Scientist: How does a nanobody grip a surface where acidic, basic and greasy side chains lie close together? That is the problem on this bacterial GIY-YIG domain-containing protein, where a group that suits one residue may clash with its neighbour.

The target sequence is MANRTYYVYLLSNKSGSVLYVGVTNDLQRRVLEHKSGYNPGSFTSRYKVHKLVWWEELPSPEEAIAREKQLKGGSRARKVQLIQAHNPQWLDLSQGWYD

The starting nanobody, numbered sequentially rather than by an antibody scheme, is QVQLVESGGGSVQAGGSLRLSCAASGSIIEVYRMAWFRQAPGKGREGVAVIHVFTYYADAVKGRFTISQDNAKNTLYLQMNSLKPEDTAMYYCAAGNLGSYVSGLRSPEEYDYWGQGTQVTVSS

Colleague: Every structure and binding outcome here is a computer prediction, with nothing measured. The starting nanobody has no reliably modelled position on the target.

Scientist: What is the expected outcome of Y to R at position 32, in the binder's CDR1?

Colleague: Probably diminished binding. The edit trades an aromatic ring for a flexible positive chain, but neither version docks convincingly, so contacts cannot explain the drop.

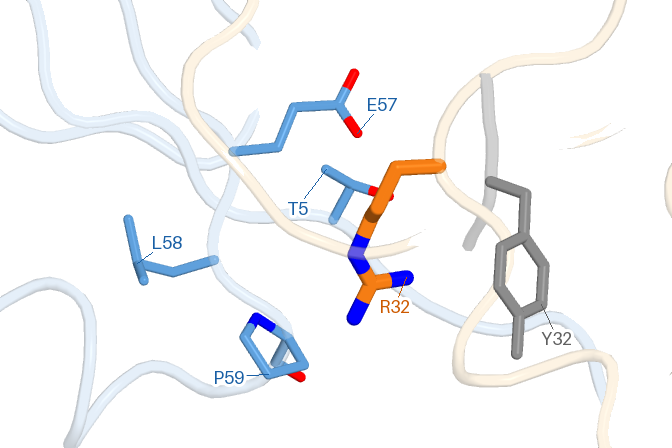
Y to R at position 32 near target E57, L58 and P59, with the old binder overlaid on the new pose, the old side chain gray, the new one orange and target residues blue. Each close-up shows one of several predicted models, with close polar atoms joined by dashes; a bond that most other predictions lack is treated as absent in the text.

Scientist: Does F to H at position 54, in CDR2, damage the interface?

Colleague: Yes, binding likely suffers. Histidine is smaller and more polar, so lost hydrophobic surface may matter, though both poses are too uncertain to tell.

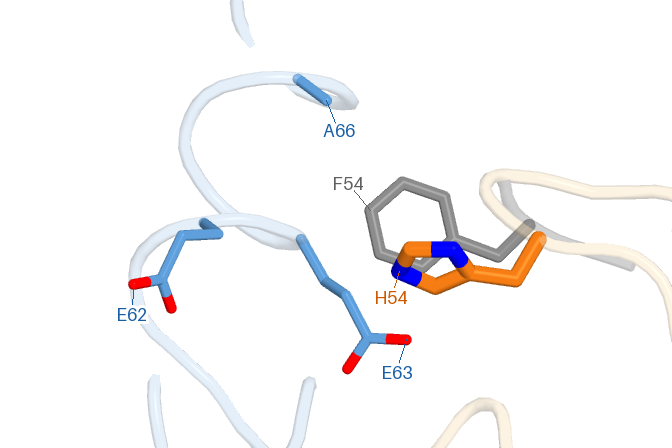
F to H at position 54, with target E62, E63 and A66.

Scientist: Does N to T at position 97, in CDR3, enhance binding?

Colleague: No, predicted binding is essentially unaltered. One small polar residue replaces another, and the placement stays unresolved.

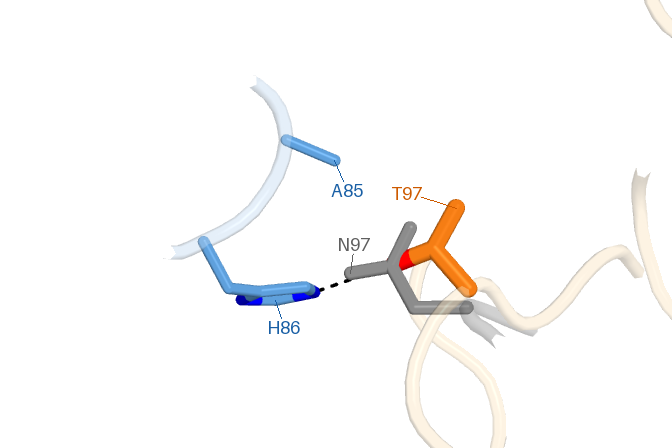
N to T at position 97 near target A85 and H86, with the old binder overlaid on the new pose.

Scientist: How does the candidate with V to P at position 31, in CDR1, fare?

Colleague: It is predicted to fare worse. Proline restricts the backbone and removes its amide hydrogen, which the loop may not tolerate, but there are no trustworthy contacts to check.

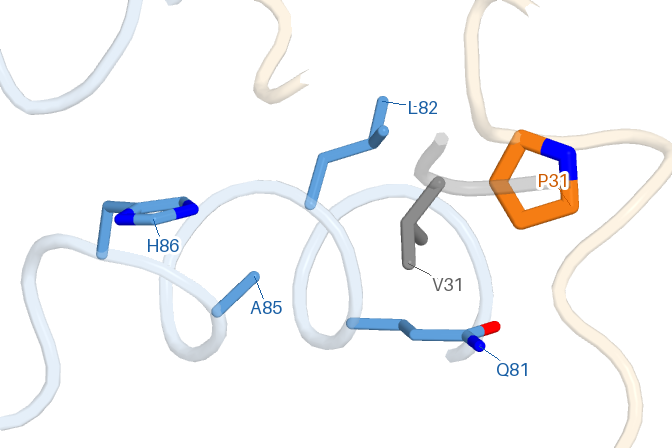
V to P at position 31, with target Q81, L82, A85 and H86.

Scientist: What effect should V to W at position 53, in CDR2, have?

Colleague: It is expected to diminish binding. Tryptophan needs much more room than valine, although crowding is only a guess while neither version has a settled pose.

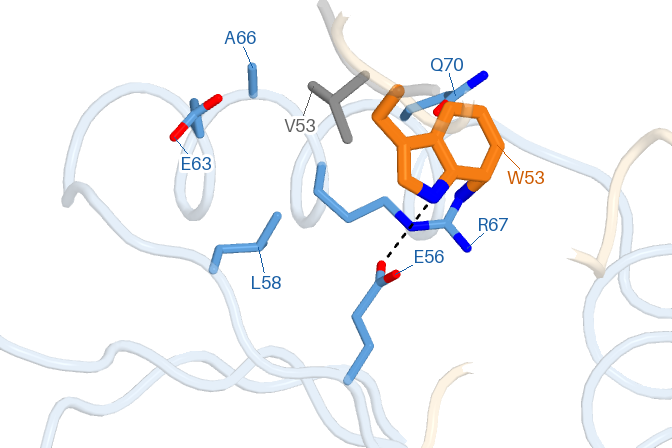
V to W at position 53, with target E63, A66, R67 and Q70.

Scientist: What is the likely outcome of S to G at position 27, in CDR1?

Colleague: Probably unchanged binding. Dropping the small side chain allows more flexibility and leaves the docking uncertain. The starting design remains the parent sequence.

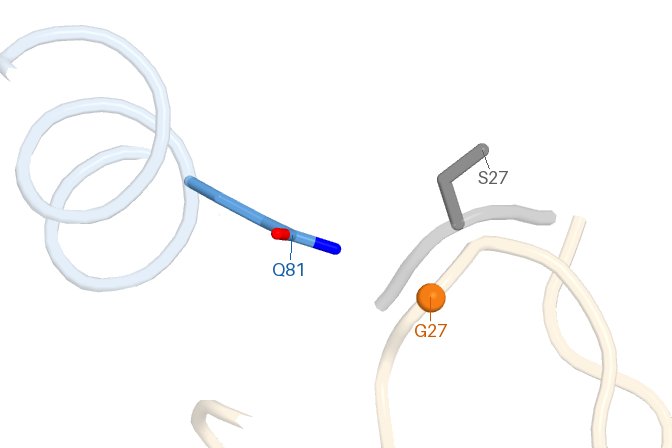
S to G at position 27, with target Q81.

Scientist: Does V to A at position 31 harm the interface?

Colleague: No, it likely benefits binding. A credible pose now emerges, with the binder's A31 just brushing target L82, A85 and H86. Such light contact suggests that alanine helps by taking up less room than valine, without proline's constraint. This candidate becomes the parent sequence.

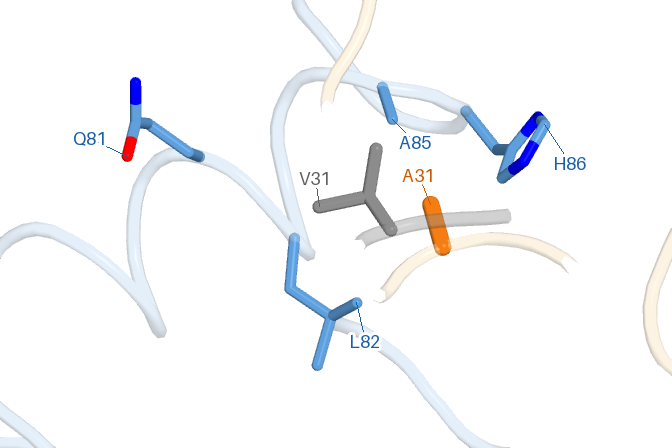
V to A at position 31, with target Q81, L82, A85 and H86.

Scientist: Does A to Y at position 31 strengthen binding?

Colleague: No, it sharply reduces predicted binding. Alanine's light contacts with the target helix give way to an unreliable pose. Valine, proline and tyrosine all trail alanine, which points to a tight space.

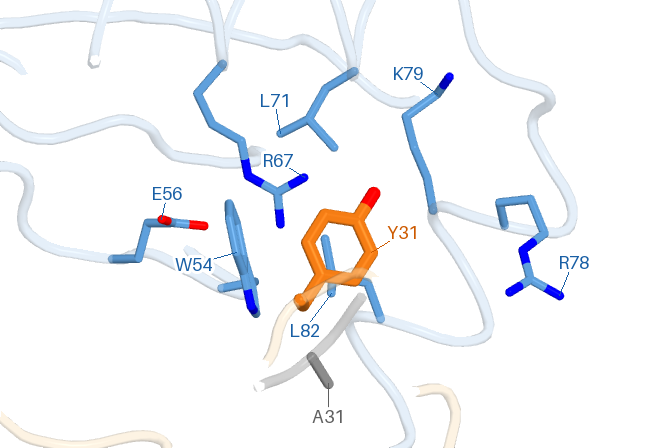
A to Y at position 31, with the variant overlaid on the earlier pose near target W54, R67, L71 and L82.

Scientist: How does V to E at position 53 compare with the parent sequence?

Colleague: It fares far worse in the prediction. The binder's V53 nestles against target E63, A66 and R67, whereas glutamate leaves no dependable pose. An acid could be repelled by E63 despite the nearby arginine. Given the tryptophan result too, this spot seems to want something compact and nonpolar.

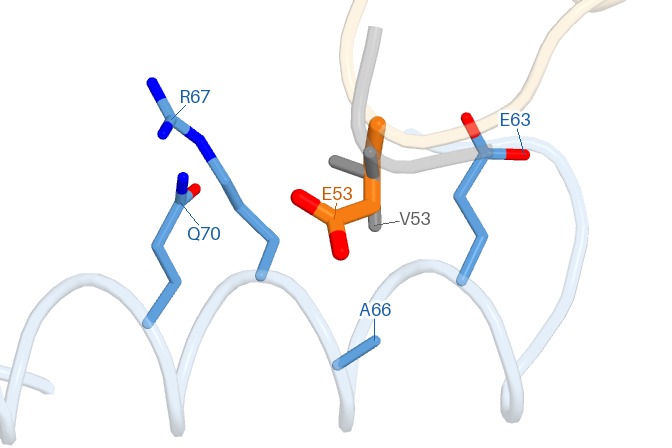
V to E at position 53, with target E63, A66, R67 and Q70.

Scientist: Briefly, what should Y to W at position 32 do?

Colleague: It is expected to weaken binding. The binder's Y32 rests against target H86, and with tryptophan the docking becomes uncertain. Arginine also lost ground here, so tyrosine's particular size and shape may suit the histidine.

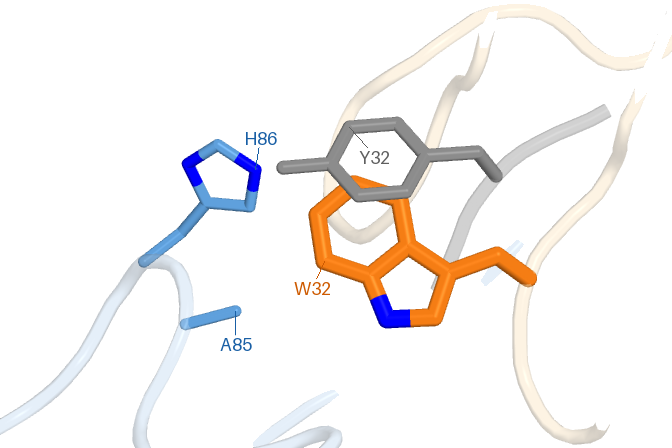
Y to W at position 32, with target A85 and H86.

Scientist: What outcome do you expect from E to Q at position 30, in CDR1?

Colleague: Probably unchanged binding. The binder's E30 makes a salt bridge with target R78 and a backbone hydrogen bond to target R67. Glutamine keeps only the hydrogen bond, so the charge appears dispensable in this setting. The parent sequence retains E30.

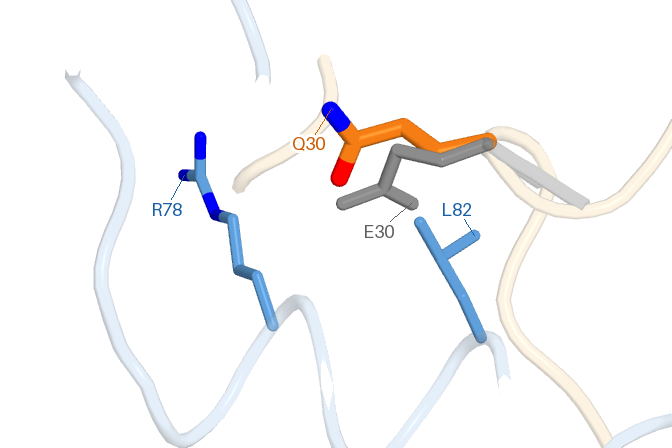
E to Q at position 30, with target R78 and L82.

Scientist: Is V to I at position 102, in CDR3, damaging?

Colleague: No, binding likely holds. Valine only grazes target P59, and isoleucine makes no lasting contact, so this position seems peripheral. Valine stays.

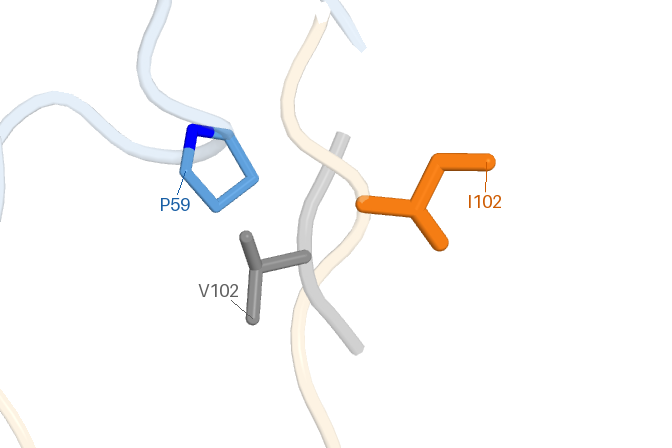
V to I at position 102, with target P59.

Scientist: Does G to R at position 99, in CDR3, improve binding?

Colleague: Yes, it greatly enhances predicted binding. Glycine hardly reaches target E57, while arginine lies against target W55, whose broad ring suits a long chain with a flat, positive tip. The binder also gains a backbone hydrogen bond from A31 to target H86 and packing of L98 against target W54, suggesting that it seats better overall. This is the new parent sequence.

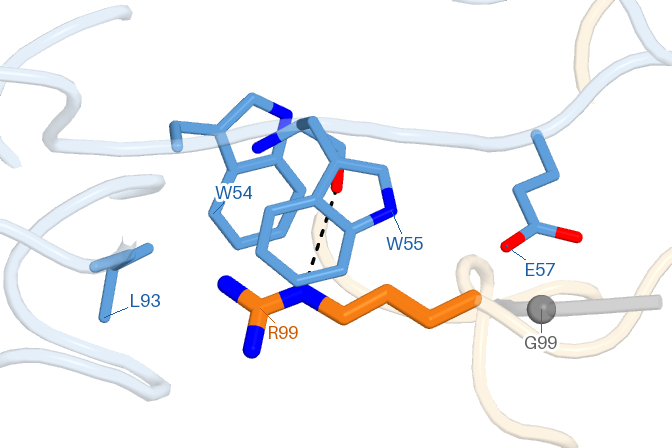
G to R at position 99, with target W54, W55, E57 and L93.

Scientist: How does the candidate with Y to W at position 101, in CDR3, fare?

Colleague: About equally, as modelled. Tyrosine leans on target E57 and P59, while tryptophan keeps the P59 contact and has a backbone hydrogen bond to E57. Either ring seems adequate against the proline, and Y101 stays.

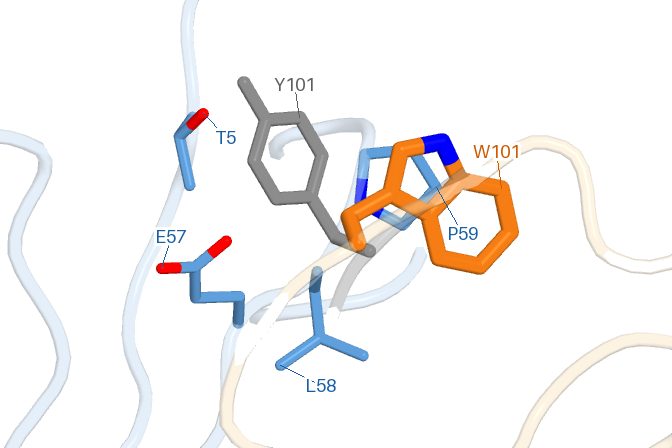
Y to W at position 101, with target E57, L58 and P59.

Scientist: What is the expected effect of E to G at position 30?

Colleague: It is expected to diminish binding severely. The salt bridge to target R78 disappears, and the pose becomes unreliable. Since glutamine was tolerated in an earlier parent sequence, charge alone is an unlikely explanation. Glycine may remove useful bulk or make CDR1 too floppy.

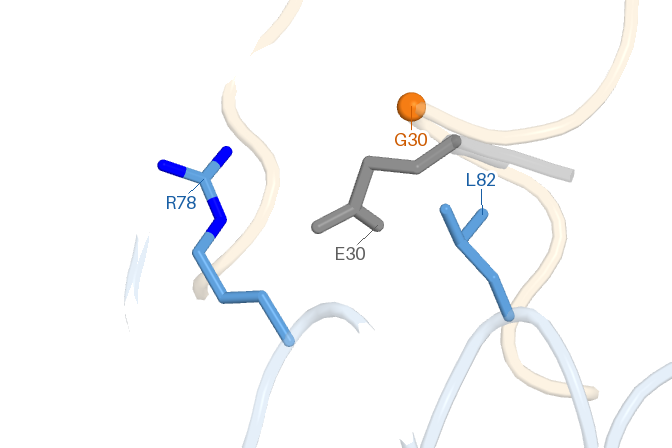
E to G at position 30, with the variant overlaid on the earlier pose near target R78 and L82.

Scientist: What is the likely result of L to R at position 98, in CDR3?

Colleague: Binding is predicted to be much weaker. The binder's L98 fits against target W54 and E56 and forms a backbone-to-backbone hydrogen bond with E57. With arginine, no convincing pose remains. A long, charged chain presumably disrupts this snug fit along the target's strand, even with acids nearby.

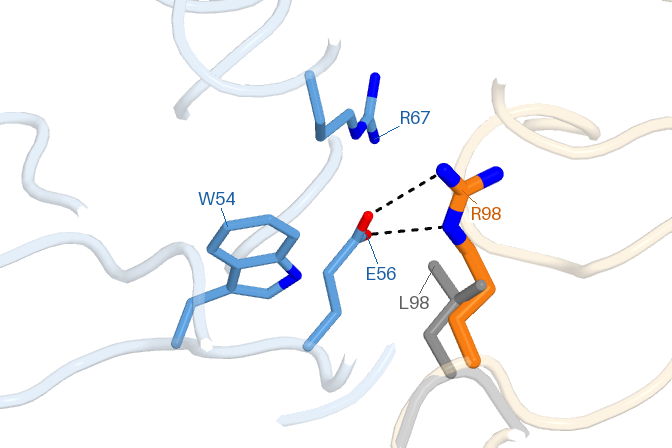
L to R at position 98, with target W54, E56 and R67.

Scientist: Does I to T at position 28, in CDR1, hurt the interface?

Colleague: No, it likely benefits binding. Both residues sit against target Q81 and L82, but the binder's E30 now gains packing against target R67 and R78, plus a salt bridge to R67. The smaller, more polar threonine may let the loop settle more favorably. The edit is kept.

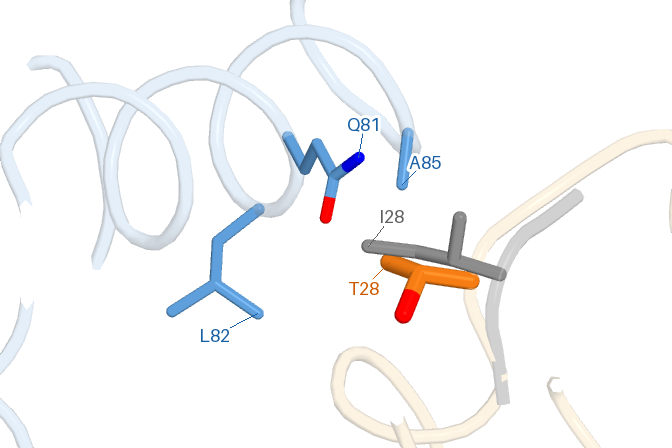
I to T at position 28, with target Q81, L82 and A85.

Scientist: Which candidate is best overall?

Colleague: The one combining V to A at position 31, G to R at position 99 and I to T at position 28. It is predicted to bind far better than the start, with a confidently modelled interface.

Its sequence is QVQLVESGGGSVQAGGSLRLSCAASGSTIEAYRMAWFRQAPGKGREGVAVIHVFTYYADAVKGRFTISQDNAKNTLYLQMNSLKPEDTAMYYCAAGNLRSYVSGLRSPEEYDYWGQGTQVTVSS

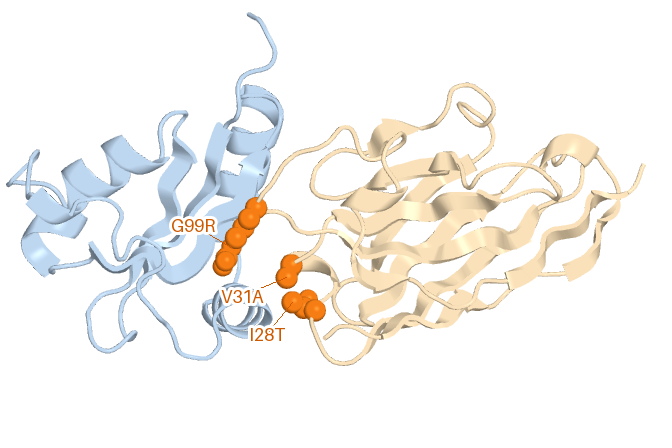
The final complex, with the target pale blue, the binder pale orange and side chains that differ from the start as orange spheres.

Scientist: So what does this target want from a binder?

Colleague: The predictions favor a CDR1 that fits closely against the helices. That means threonine at 28 beside target Q81 and L82, alanine at 31 touching W54 and hydrogen bonding through its backbone to H86, and tyrosine at 32 against H86. Position 30 needs a side chain: glutamate pairs with target R67 and R78, though glutamine did about as well earlier.

In CDR2, they favor compact, nonpolar V53 against target E63, A66 and R67, and F54 against E62 and E63. The binder's H52 and Y56 add hydrogen bonds to target E56 and E63 respectively, but neither is probed by an edit. In CDR3, they favor leucine at 98 along the target's strand, arginine at 99 against W55 and an aromatic ring at 101 against P59.

The choices predicted to weaken binding, and so to avoid, are glycine at 30, valine, proline or tyrosine at 31, arginine or tryptophan at 32, tryptophan or glutamate at 53, histidine at 54 and arginine at 98.